The target is the ribonuclease VapC from the TACK group of archaea.

Target sequence: MKISLVLDASAVAKWFVEEDESEEMRRIRDLHINGMVIIYIPSLLFVELSNALRYIGGLTPTDVINAIEALKILHLKVVSDLEVLDRAIEIAFNHSITVYDAVYVALARTTGSKLITYDKELLSKFSNIAGKASQIIKELSYTL

Starting antibody Fv, with the heavy and light chains each numbered sequentially: VH: EVQLVESGGGLVQPGGSLRLSCAASEFTFSSLWMSWVRQAPGKGLEWVSVISNKGGTSYADSVKGRFTISRDNSKNTLYLQMNSLRAEDTGVYYCARIVFYALNYWGQGTLVTVSS VL: DIQMTQSPSSLSASVGDRVTITCQASQDIRIYVNWYQQKPGKAPKLLIFDAKILLTGVPSRFSASGSGTDFTFTISSLQPEDIATYYCHQFKNKPMTFGQGTRLEIK

All structures and binding outcomes here come from computation, and none has been measured.

## Heavy F100N

What does F100N do in heavy CDR3? Predicted affinity falls. Heavy F100 packs against target F16, N66 and A67 and makes a backbone hydrogen bond to F16. Asparagine yields no reliable pose, probably because a small polar group cannot replace the ring's packing.

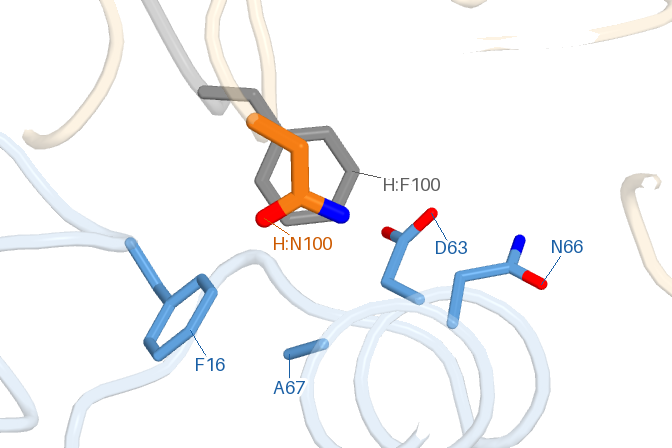
Heavy F100N with target F16, D63, N66 and A67, showing the old side chain in gray, the new in orange and the target in blue. In every panel, a dashed line is a polar contact in that particular model; the discussion ignores those that don't recur across predictions.

## Light F91Y

Can light CDR3 take an extra hydroxyl through F91Y? The substitution is predicted to be damaging. Light F91 only grazes target R26, yet with tyrosine the complex cannot be modelled confidently. So faint a contact does not explain the loss.

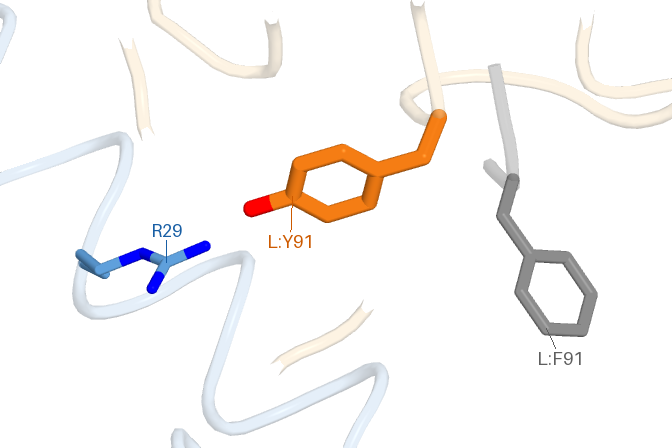
Light F91Y near target R29.

## Heavy F100R

Does a long, charged side chain suit heavy CDR3, as in F100R? This design is a poorer predicted binder, with no dependable pose. Arginine might seem a partner for nearby target D63, but the surface around target F16 and A67 apparently prefers a nonpolar ring.

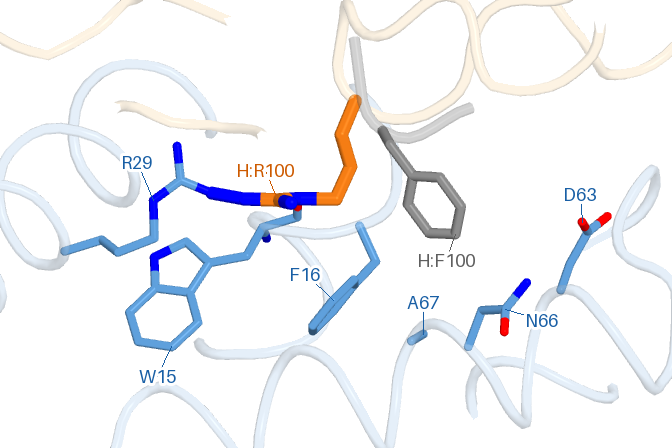
Heavy F100R with target W15, F16, R29, D63, N66 and A67.

## Heavy V99L

What comes of one more carbon in heavy CDR3, through V99L? Predicted affinity rises sharply, and this becomes the working design. Valine packs only against target L59, whereas leucine also reaches V17 and D63. Fuller packing in this partly hydrophobic patch seems to outweigh heavy T28 losing its contacts with target G57 and G58.

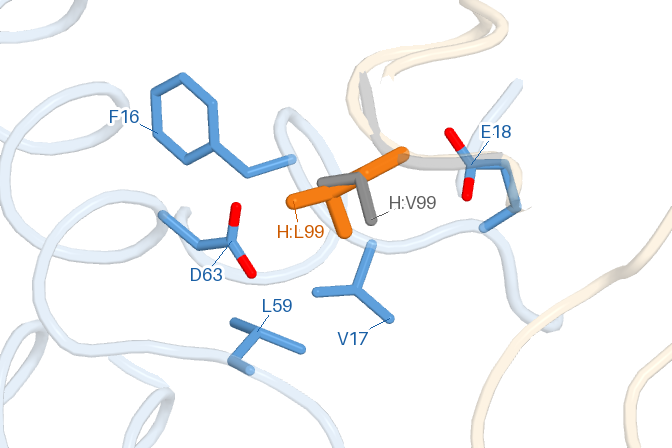
Heavy V99L with target F16, V17, E18, L59 and D63.

## Heavy Y101H

How does the smaller ring of Y101H fare in heavy CDR3? It is predicted to be advantageous and is kept. Tyrosine packs against target E18, S22 and R26, with hydrogen bonds to E18 and E23. Histidine still packs against R26 and hydrogen-bonds to both E18 and R26. Its ability to donate and accept may suit these opposite charges, although heavy N104 loses a hydrogen bond to target D63.

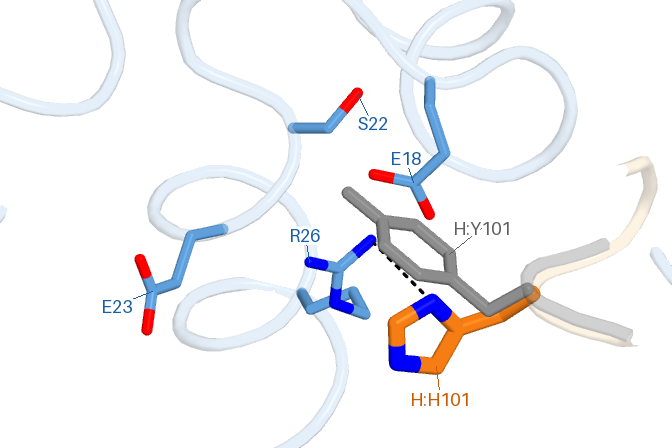
Heavy Y101H with target E18, S22, E23 and R26.

## Heavy T28P

Is there room for proline in heavy CDR1, through T28P? Predicted affinity drops steeply, and no convincing pose remains. In the working design, heavy T28 merely brushes target G57 and G58. The cause may instead be proline's rigid backbone, which could reshape the loop.

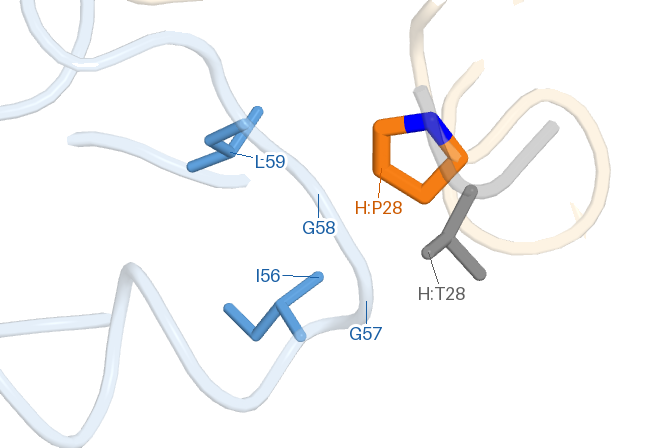
Heavy T28P beside target I56, G57, G58 and L59.

## Heavy R97L

What happens when R97L removes a charge from the base of heavy CDR3? The result is a far poorer predicted binder. Heavy R97 forms a salt bridge with target D63, which leucine cannot supply. The model no longer settles on a pose, suggesting that this pair anchors the loop.

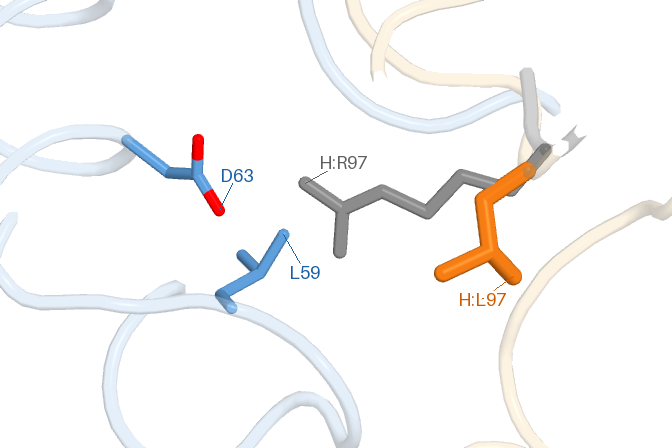
Heavy R97L with target L59 and D63.

## Heavy L99M

Can methionine stand in for leucine, as in heavy L99M? It is predicted to be severely damaging. Leucine fits against target V17, L59 and D63, while flexible, unbranched methionine leaves the pose uncertain. Shape appears to matter here as well as hydrophobicity.

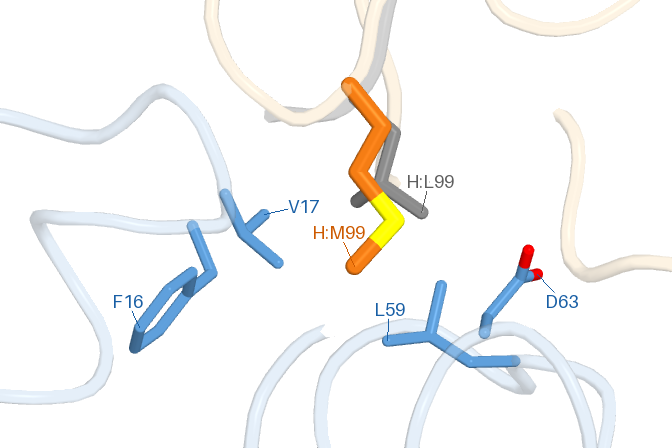
Heavy L99M with target F16, V17, L59 and D63.

## Heavy L99G

And if heavy L99G removes the side chain altogether? Predicted affinity falls a long way, with no trustworthy pose. Glycine has nothing to lay against target V17 and L59, and it may also loosen CDR3.

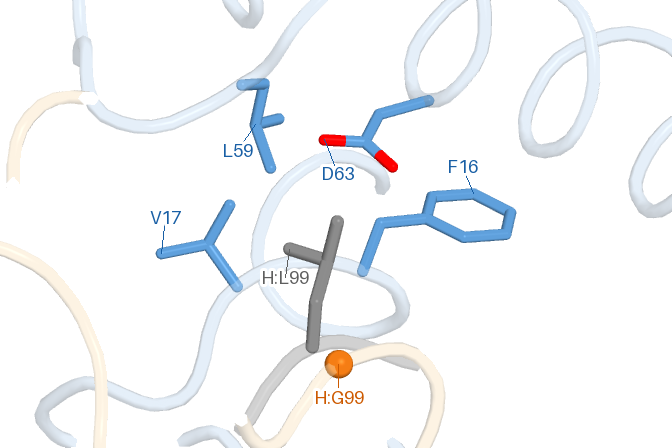
Heavy L99G with target F16, V17, L59 and D63.

## Light Y32D

What does an acid do in light CDR1, through Y32D? It gives a better predicted binder, which becomes the working design. Tyrosine packs against target R26 and hydrogen-bonds to D30, whereas aspartate forms a salt bridge with R29. Negative charge plausibly suits this arginine-rich helix. Light R30 also gains a salt bridge with target E23, while coming close to the like charges of R26 and R29.

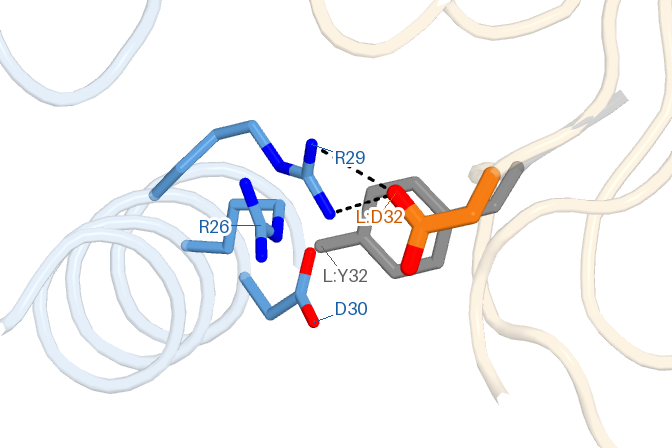
Light Y32D with target R26, R29 and D30.

## Heavy L99V and light L55Y

How does heavy L99V fare together with L55Y in light CDR2? The pair is predicted to be damaging. Valine keeps target L59 but loses V17 and D63. Tyrosine retains the packing against target N66 and adds a hydrogen bond to D63. Heavy N104 also bonds to D63 again, and light T56 meets target T62. The earlier valine-to-leucine comparison makes lost packing the likely cause, but tyrosine's own effect is unknown.

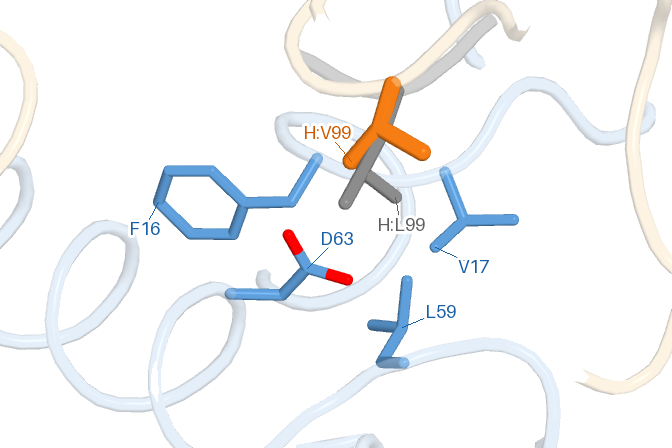
Heavy L99V with target F16, V17, L59 and D63.

## Light K52M

Does losing a charge in light CDR2 through K52M matter? The substitution is predicted to be tolerated, with no clear gain, so lysine stays. It only skims target I73, and methionine makes no lasting contact, as expected at the edge of an interface.

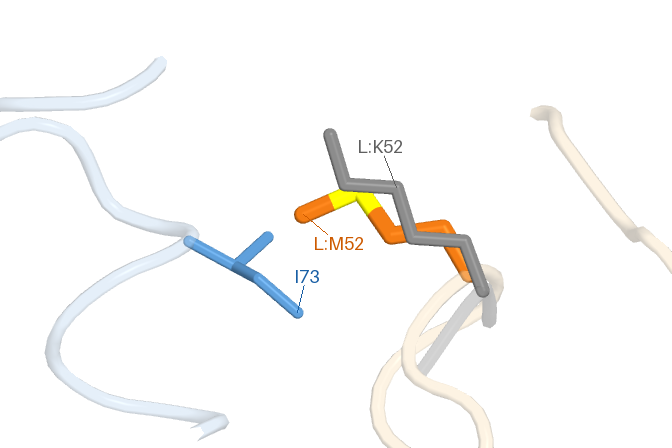
Light K52M near target I73.

## Heavy L99K

What about a positive charge in heavy CDR3, through L99K? This is a much poorer predicted binder, and its placement on the target is unresolved. Although target D63 is close, lysine probably pays heavily for putting a charge where leucine meets target V17 and L59.

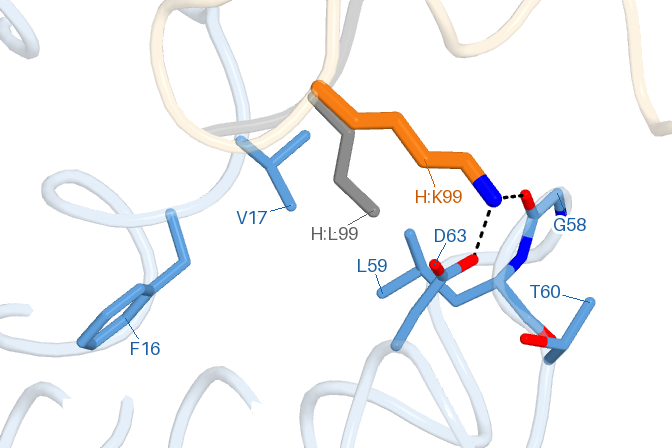
Heavy L99K with target F16, V17, G58, L59, T60 and D63.

## Heavy N104S

What follows from shortening a heavy CDR3 side chain with N104S? Predicted affinity is essentially unchanged, and the working design stands. Asparagine is only just in touch with target D63, so serine's lack of contact seems to cost little. Light R30 also moves clear of target R26 and R29, with no net benefit.

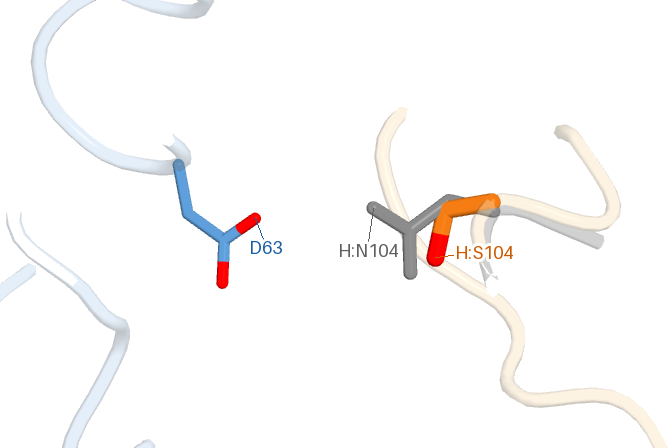
Heavy N104S near target D63.

## Light D32E and P95R

What do light D32E in CDR1 and light P95R in CDR3 do together? Predicted affinity rises, and both are carried forward. The longer acid trades the salt bridge with target R29 for packing and a salt bridge with R26, though it approaches the like charge of E23. Neither proline nor arginine at light 95 holds a target contact.

Elsewhere, heavy N104 regains its hydrogen bond to target D63, and light R30 leaves target R29 but loses its salt bridge with D30. Neither substitution is tried alone, so the credit cannot be assigned.

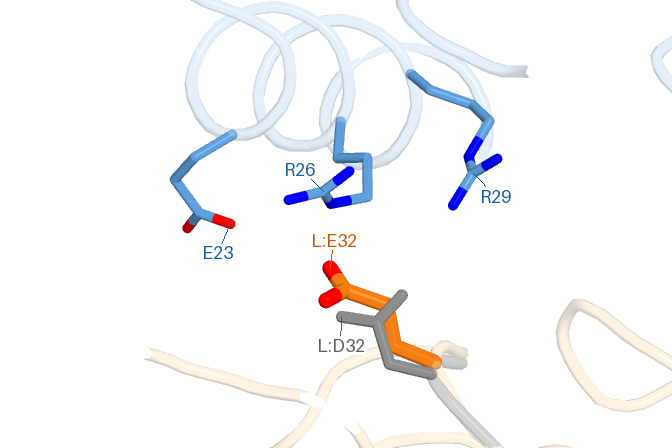
Light D32E with target E23, R26 and R29.

## Heavy F100W

How does a larger ring fare in heavy CDR3, with F100W? It is predicted to be strongly damaging. Tryptophan keeps the backbone hydrogen bond to target F16 and the packing against F16, D63 and N66, but loses A67. Its bulk may prevent a snug fit, though that lost contact only partly explains so large a drop.

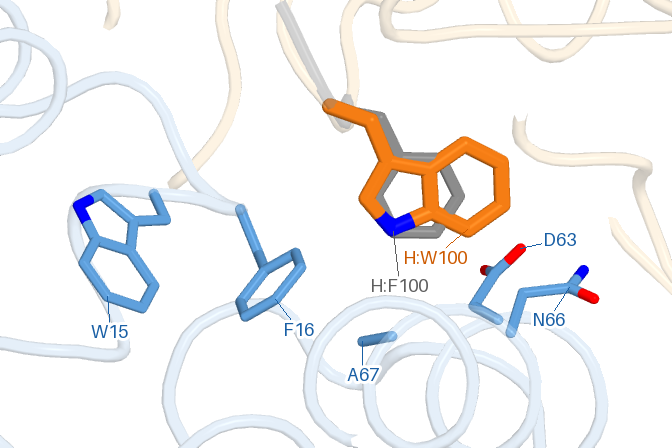
Heavy F100W with target W15, F16, D63, N66 and A67.

## Light K52F

What does an aromatic ring do in light CDR2, through K52F? Predicted affinity stays about level, and the substitution is not kept. Phenylalanine packs against target I73, but light I53 loses that same contact, and heavy N104 loses its bond to target D63. The gain and losses may simply cancel.

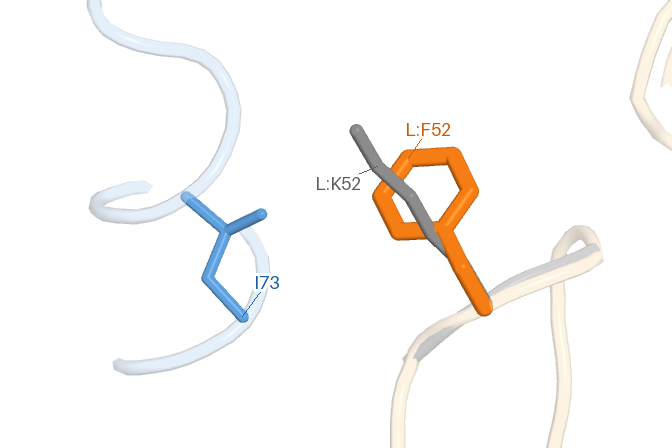
Light K52F with target I73.

## What the target wants

The best design carries heavy V99L and Y101H with light Y32E and P95R. It is a far better predicted binder than the start, with a confidently modelled interface.

Its sequence: VH: EVQLVESGGGLVQPGGSLRLSCAASEFTFSSLWMSWVRQAPGKGLEWVSVISNKGGTSYADSVKGRFTISRDNSKNTLYLQMNSLRAEDTGVYYCARILFHALNYWGQGTLVTVSS VL: DIQMTQSPSSLSASVGDRVTITCQASQDIRIEVNWYQQKPGKAPKLLIFDAKILLTGVPSRFSASGSGTDFTFTISSLQPEDIATYYCHQFKNKRMTFGQGTRLEIK

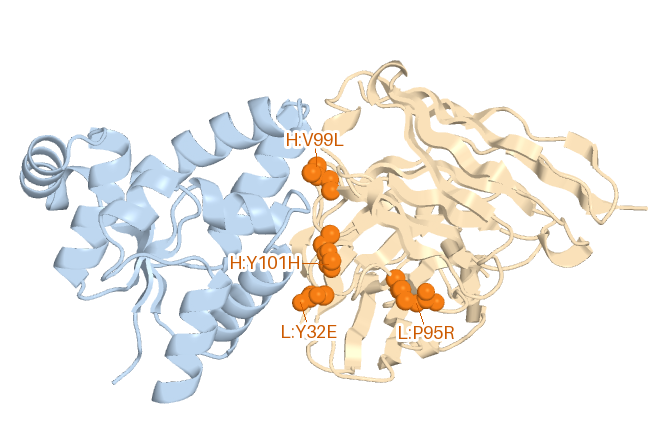
The whole final complex, with the target in pale blue, the binder in pale orange and side chains that differ from the start as orange spheres.

The predictions favor a precisely fitted heavy CDR3: arginine at 97 to pair with target D63, leucine at 99 against V17 and L59, and phenylalanine at 100 against F16, N66 and A67. Beside that core they favor polar, complementary groups, with histidine at heavy 101 linking target E18 and R26, and an acid at light 32 facing R26 or R29. Light D50 also pairs with target R29, though it is never varied.

Light 52 and heavy 104 appear to contribute little, and the value of arginine at light 95 is unresolved. The predictions argue against proline at heavy 28, tyrosine at light 91 and loss of the charge at heavy 97. They also disfavor every smaller, bulkier, more flexible or charged replacement tried for heavy L99 and F100.